# Design review: a minibinder for a Marinobacter STAS domain-containing protein

Target: MTDRAAPSISQQGGGTLAVSGYVTADNVVGLRNQGEQRLGAINSAHGEVEINLTGVENAHSILLSLLLCWQRAAIARHQTLIYSGISERLLSLSTLSGLNQHLPGFDRAPAVRTDALPDVPSEQRVQEH

Starting design: SAFERFIQEFLQGGGSASSKAEIEAMLALFRRALEEGKGLSEEQAEVLRNLIALFEAELKEAQ

All structures and binding effects here are model predictions, and experiments might show something different.

## Step 1: E to M at position 43, V to T at 47, L to Y at 54

This combination underperformed the starting design in silico. In the binder's third helix, M43 traded the target's L96 for S61 and L93, while T47 kept valine's contacts. The bulkier Y54 reached the target's L66 and C69 but left V29 and R32, possibly a poor exchange.

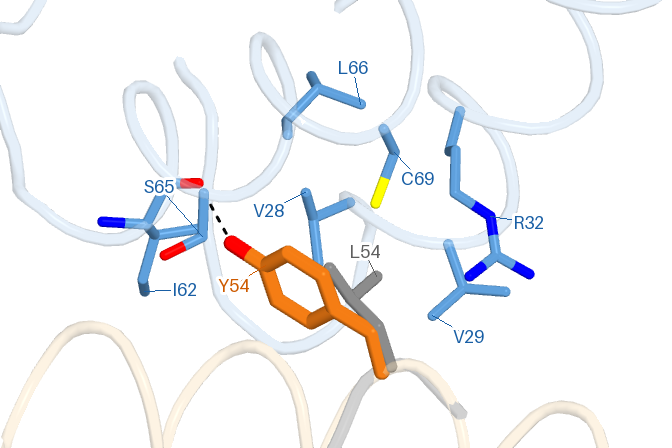
L to Y at position 54 near target V28, V29, R32 and C69, with the old side chain gray, the new orange and target residues blue. Dashes in these pictures mark polar contacts in a single prediction; a bond that most other predictions lack is treated as absent in the text.

## Step 2: E to Y at position 4, F to A at 10, L to I at 51

Computed binding fell steeply. In the first helix, F10 had lain against the target's L68, C69 and R72, whereas alanine only grazed R72, the likeliest cause. Y4 settled against target H102, and I51 still met target S65.

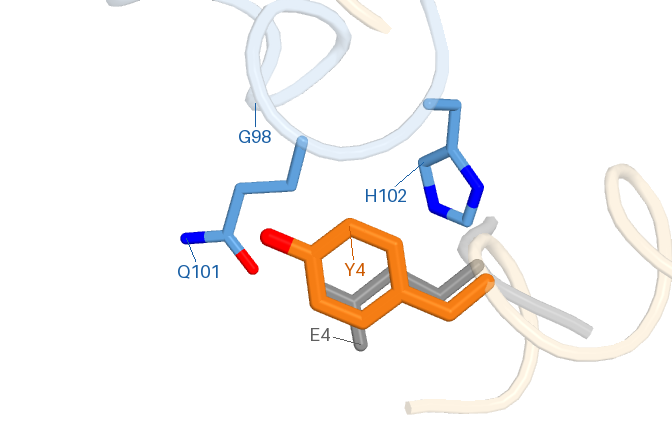
E to Y at position 4, beside target G98, Q101 and H102.

## Step 3: E to Q at position 4, A to F at 53, E to R at 61

The design ranked better and became the working design. Where glutamate had hardly touched, Q4's neutral amide hydrogen-bonded to the target's Q101, H102 and G98 backbone. F53 covered target A25, V28 and V29, nonpolar surface that alanine had not engaged. R61 bonded to target N33, though close to the like-charged R32. Any of these could have contributed.

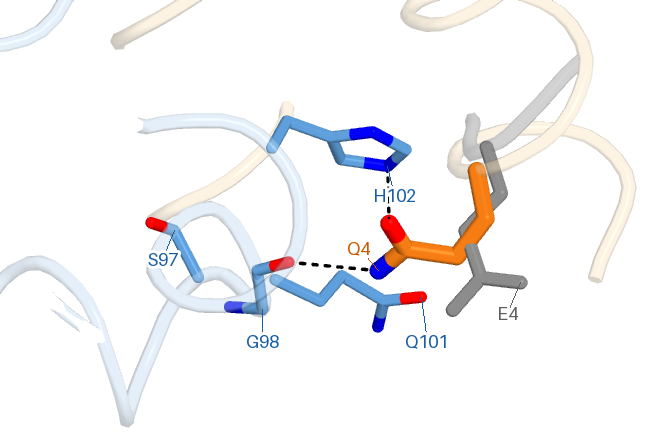
E to Q at position 4, beside target G98, Q101 and H102.

## Step 4: L to I at position 27, E to L at 43

These replacements were expected to help, and both joined the working design. L43 added the target's L93 to glutamate's contacts with L96 and S97, plausibly suiting that greasy patch better than a charge. Position 27, in the second helix, had no steady target contact either way.

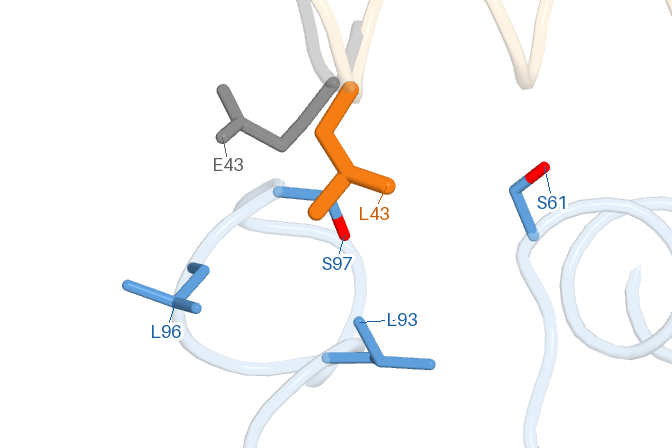
E to L at position 43, beside target L93, L96 and S97.

## Step 5: S to P at position 18, E to R at 58

The ranking barely moved, so neither was kept. E58 had formed a salt bridge with the target's R32; arginine lay against that like charge and paired with E36 instead, perhaps an even trade. Loop position 18 stayed off the target.

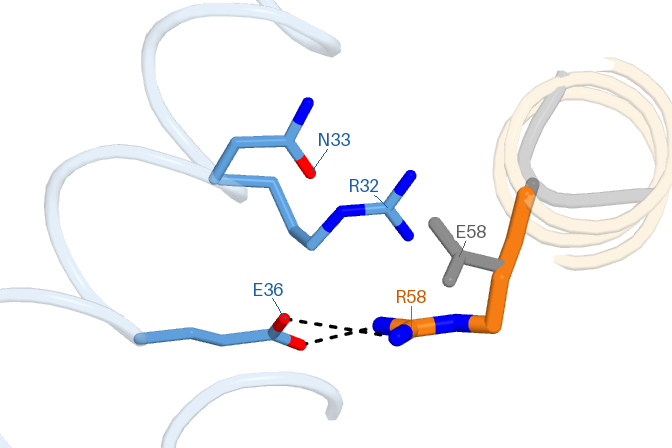
E to R at position 58, beside target R32 and E36.

## Step 6: N to R at position 50, F to Q at 55, R to V at 61

Computed binding held level, and the working design stood. R50 gave up hydrogen bonds to the target's S61, Q55 lost phenylalanine's packing against R72, and V61 released N33. Those contacts seemed dispensable, or were offset as binder L51 reached target L68.

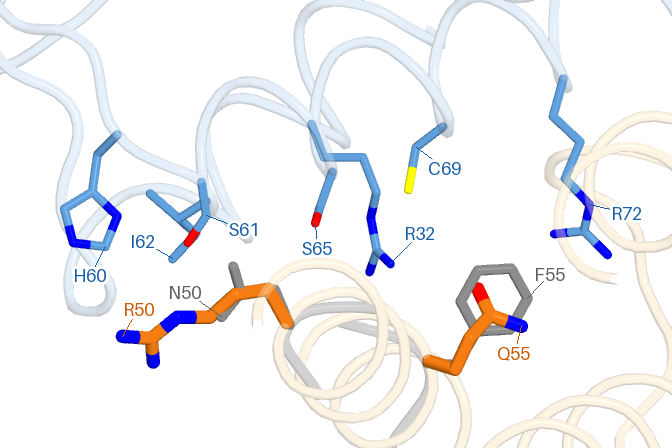
N to R at position 50 and F to Q at 55, near target S61, I62 and R72.

## Step 7: E to S at position 46, N to S at 50, L to Y at 54

This set ranked worse. S46 preserved a hydrogen bond to the target's S61, while S50 did not. Y54 again left target V29 for L66 and C69. Both tyrosine designs lost ground despite new backbone hydrogen bonds, suggesting that leucine fitted better.

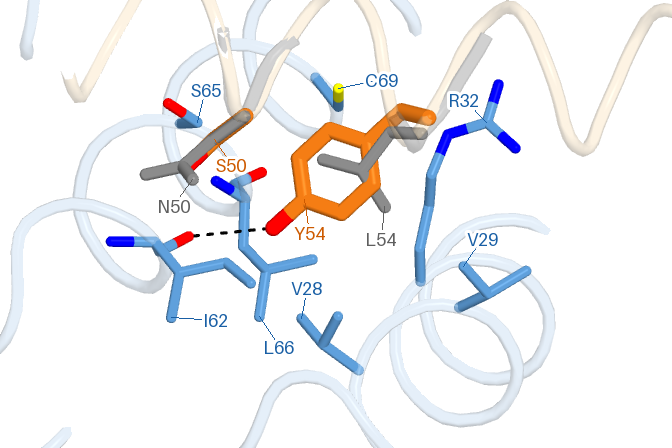
L to Y at position 54 and N to S at 50, near target V29, I62, L66 and C69.

## Step 8: F to D at position 10, N to I at 50, R to H at 61

Computed binding went down. D10 made a salt bridge with the target's R72 but abandoned L68 and C69, so charge pairing apparently could not substitute for the ring. I50 traded hydrogen bonds to target S61 for packing, and H61 lost target N33.

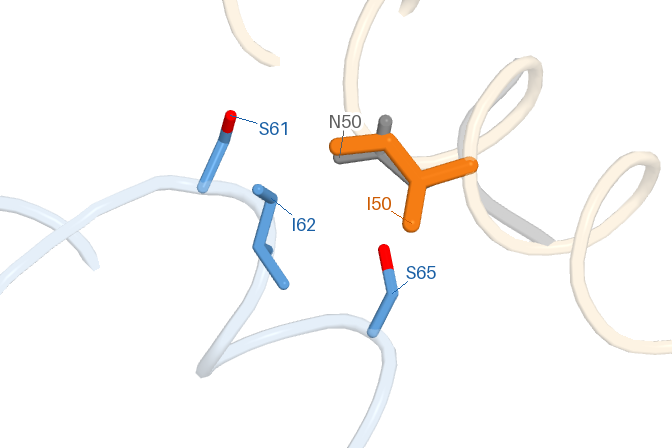
N to I at position 50, beside target S61, I62 and S65.

## Step 9: Q to R at position 44, E to A at 58

The pair performed like the working design in silico and was dropped. R44 reproduced glutamine's packing and backbone hydrogen bond at the target's S97. A58 forfeited the salt bridge to target R32, which therefore looked inessential.

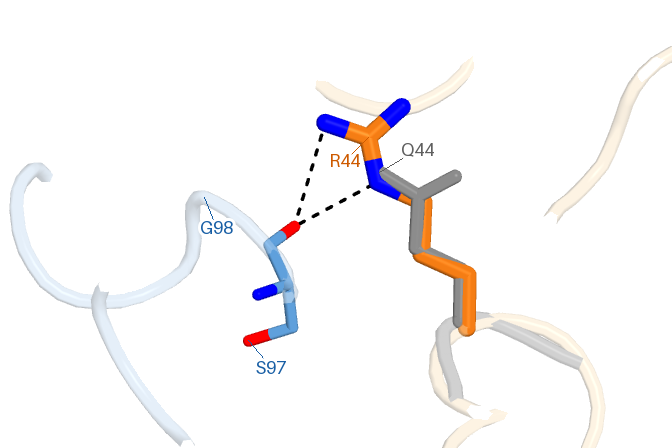
Q to R at position 44, beside target S97 and G98.

## Step 10: S to D at position 18, L to Y at 43

No real change was predicted, and neither was retained. Y43 covered the target's L93, L96 and S97 as leucine had. D18 gained a salt bridge to target R72, perhaps offset by hydrogen bonds lost at binder Q44 and E46.

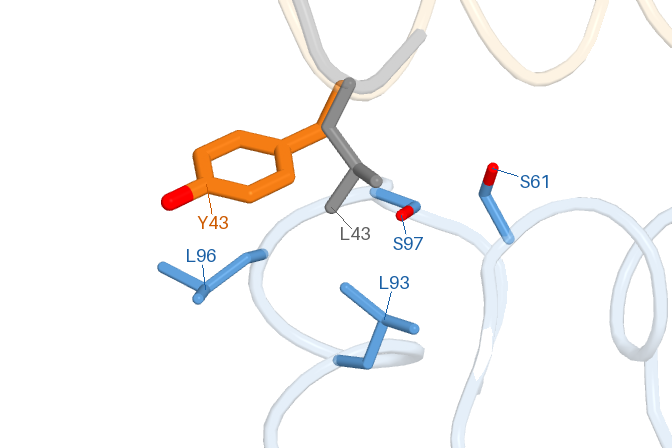
L to Y at position 43, beside target L93, L96 and S97.

## Step 11: F to G at position 3, L to R at 11

These replacements were expected to hurt badly. Glycine removed F3's contact with the target's L99 and may have loosened the first helix. R11 hydrogen-bonded to target H102 but surrendered leucine's hold on L68, Q71 and R72, where a positive charge was probably unwelcome.

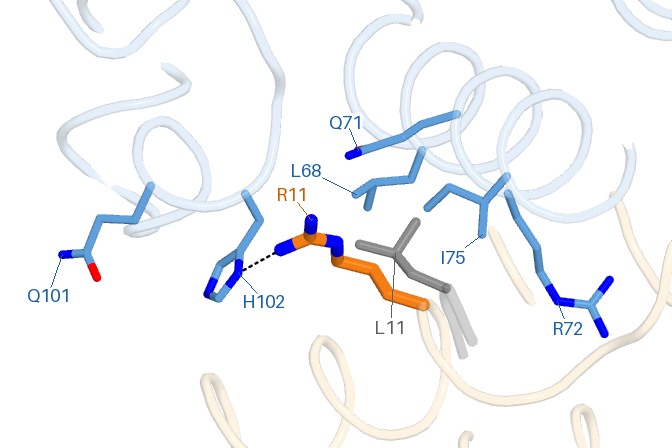
L to R at position 11, near target L68, Q71, R72 and H102.

## Step 12: I to K at position 7, F to A at 10, L to A at 43

The variant underperformed in silico. K7 left the target's L68 and L99 for Q71 and I75, A10 lost L68 and C69, and A43 fell short of L93. Neighboring first-helix contacts also rearranged, suggesting that the helix shifted without its hydrophobic anchors.

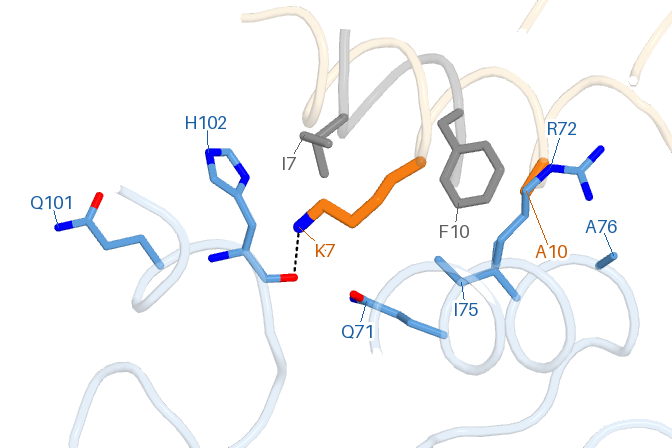
I to K at position 7 and F to A at 10, near target Q71, R72 and I75, with the old binder overlaid on the new pose.

## Step 13: M to T at position 26, L to F at 43, E to R at 46

The ranking was essentially unchanged, leaving the working design in place. F43 kept the target's L93 and exchanged L96 for S61 and L64, another sign that this patch accepted rings. R46 lost the hydrogen bond to target S61, and T26, like methionine, only brushed target R72.

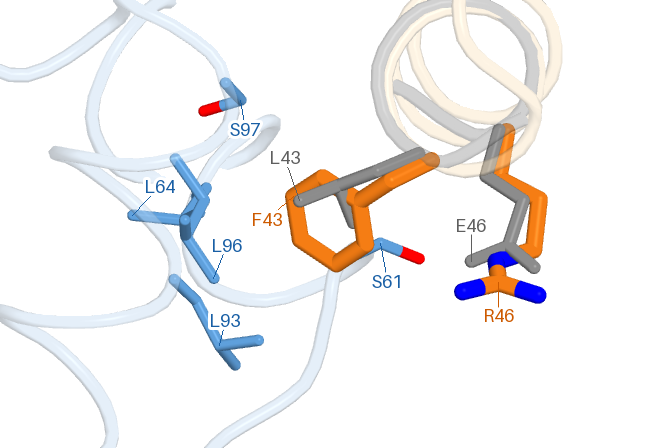
L to F at position 43 and E to R at 46, near target S61, L64 and L93.

## Step 14: S to D at position 16, S to H at 18, E to D at 46

Computed binding stayed flat, and nothing was carried forward. In the loop, D16 gained a salt bridge to the target's R77, while H18 remained unengaged. The shorter D46 lost its hydrogen bond to target S61. These polar contacts may have been minor, or cancelled out.

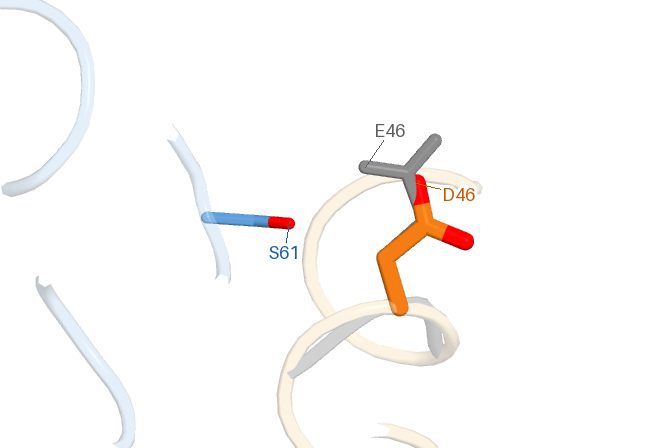
E to D at position 46, beside target S61, with the old binder overlaid on the new pose.

## Step 15: I to K at position 7, M to Q at 26, L to I at 43

The result ranked worse. K7 bonded to the target's G98 backbone but again lost L68, and binder Q4's bonds to target G98 and H102 disappeared. The branched I43 retained only target S97. Q26's new packing against target R72 apparently could not repay the lost hydrophobic contact.

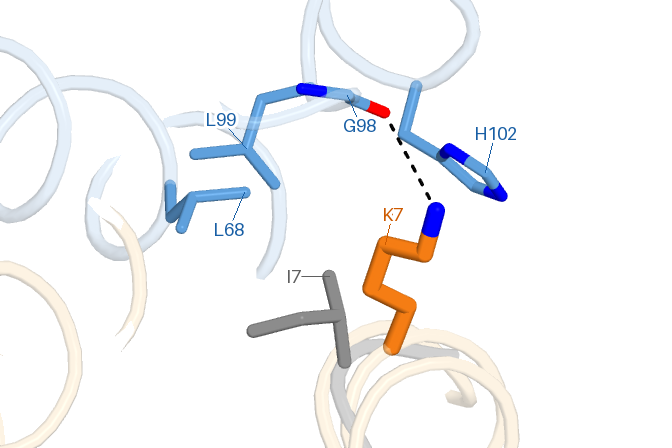
I to K at position 7, near target L68, G98, L99 and H102.

## Step 16: I to Y at position 7, L to V at 54, E to Y at 58

Together these were expected to hurt. The shorter V54 lost leucine's packing on the target's V28, V29, R32 and S65, the most evident cost. Y7 kept isoleucine's partners, and Y58 replaced the salt bridge with hydrogen bonds to target R32 and E36.

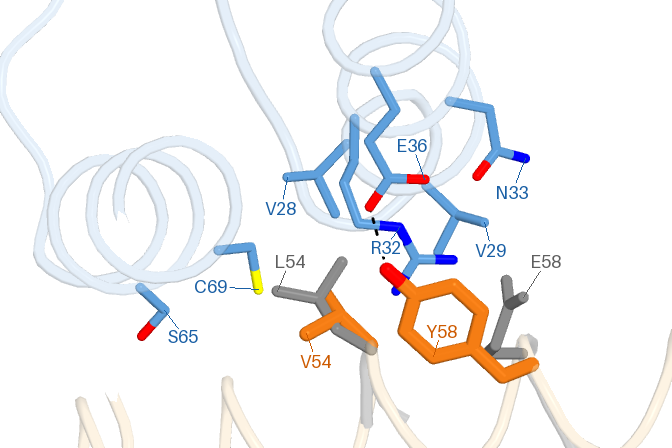
L to V at position 54 and E to Y at 58, near target V28, V29, R32 and E36.

## Step 17: L to V at position 11, E to L at 46

This pair tied with the working design in silico and was set aside. V11 exchanged the target's R72 and H102 for I75 but, unlike arginine earlier, kept L68 and Q71, which may have sufficed. L46 shed the hydrogen bond to target S61 without evident penalty.

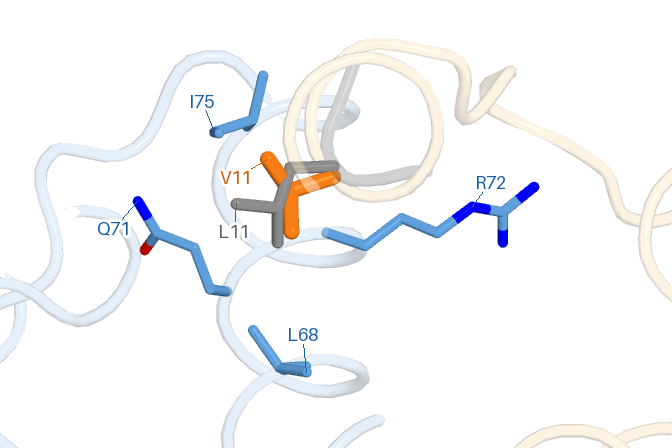
L to V at position 11, near target L68, Q71 and I75, with the old binder overlaid on the new pose.

## Step 18: G to S at position 13, E to R at 58, R to E at 61

Computed binding went up, and all three entered the working design. In the loop, S13 hydrogen-bonded to the target's R72, which glycine had only skimmed. R58 switched its salt bridge from target R32 to E36, while the restored E61 kept the bond to N33 without a like charge near R32. R58 had brought no gain in step 5, so the benefit probably came from S13, E61 or the combination.

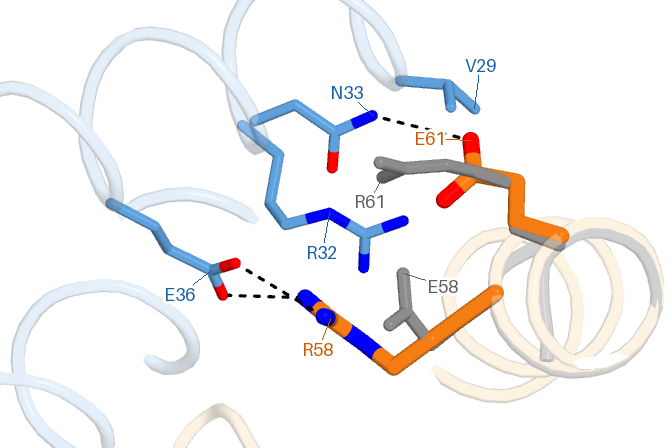
E to R at position 58 and R to E at 61, near target R32, N33 and E36.

## Step 19: F to Y at position 3, L to D at 43, R to W at 58

These replacements underperformed in silico. D43 lost the target's L93 and returned a charge to that nonpolar patch, a plausible liability. W58 lay against target R32 but gave up the E36 salt bridge. Y3 kept target L99 and added a hydrogen bond to the S97 backbone.

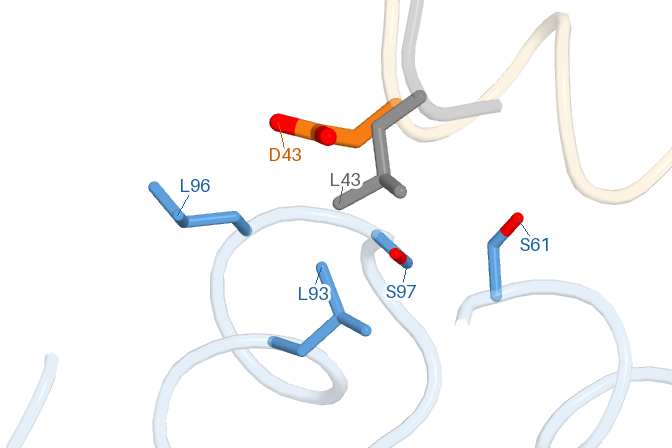
L to D at position 43, beside target L93, L96 and S97.

## The final design and what the target wants

The design from step 18 was the best overall, ranking far better than the start with a confidently predicted interface. It carried the new residues Q4, S13, I27, L43, F53 and R58.

Final design: SAFQRFIQEFLQSGGSASSKAEIEAMIALFRRALEEGKGLSELQAEVLRNLIFLFEARLKEAQ

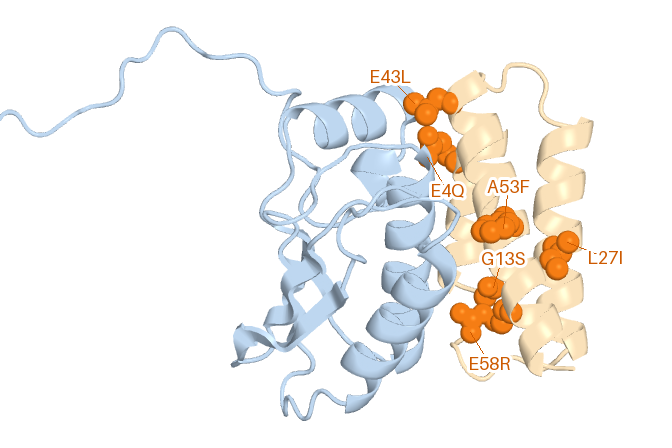
The whole final complex, with the target pale blue, the binder pale orange and side chains that differ from the start as orange spheres.

Because replacements always came in groups, individual preferences remained inferences. The predictions favored a hydrophobic face on the binder's first helix: F3, I7, F10 and leucine or valine at position 11, against the target's L68, C69, R72, L99 and H102. On the third helix, they favored leucine at position 43 over the target's L93 and L96, with aromatics tolerated, and F53 and L54 over its V28 and V29.

Around that core, the favored design placed binder Q4 by target G98 and H102, S13 by R72, R58 by E36 and E61 by N33. Binder positions 18, 44 and 46 appeared permissive, and extra salt bridges from the loop brought no predicted gain. The predictions argued against charges at positions 7, 10, 11 and 43, against cutting back the side chains at 3, 10 and 43, and against either tyrosine or valine at 54.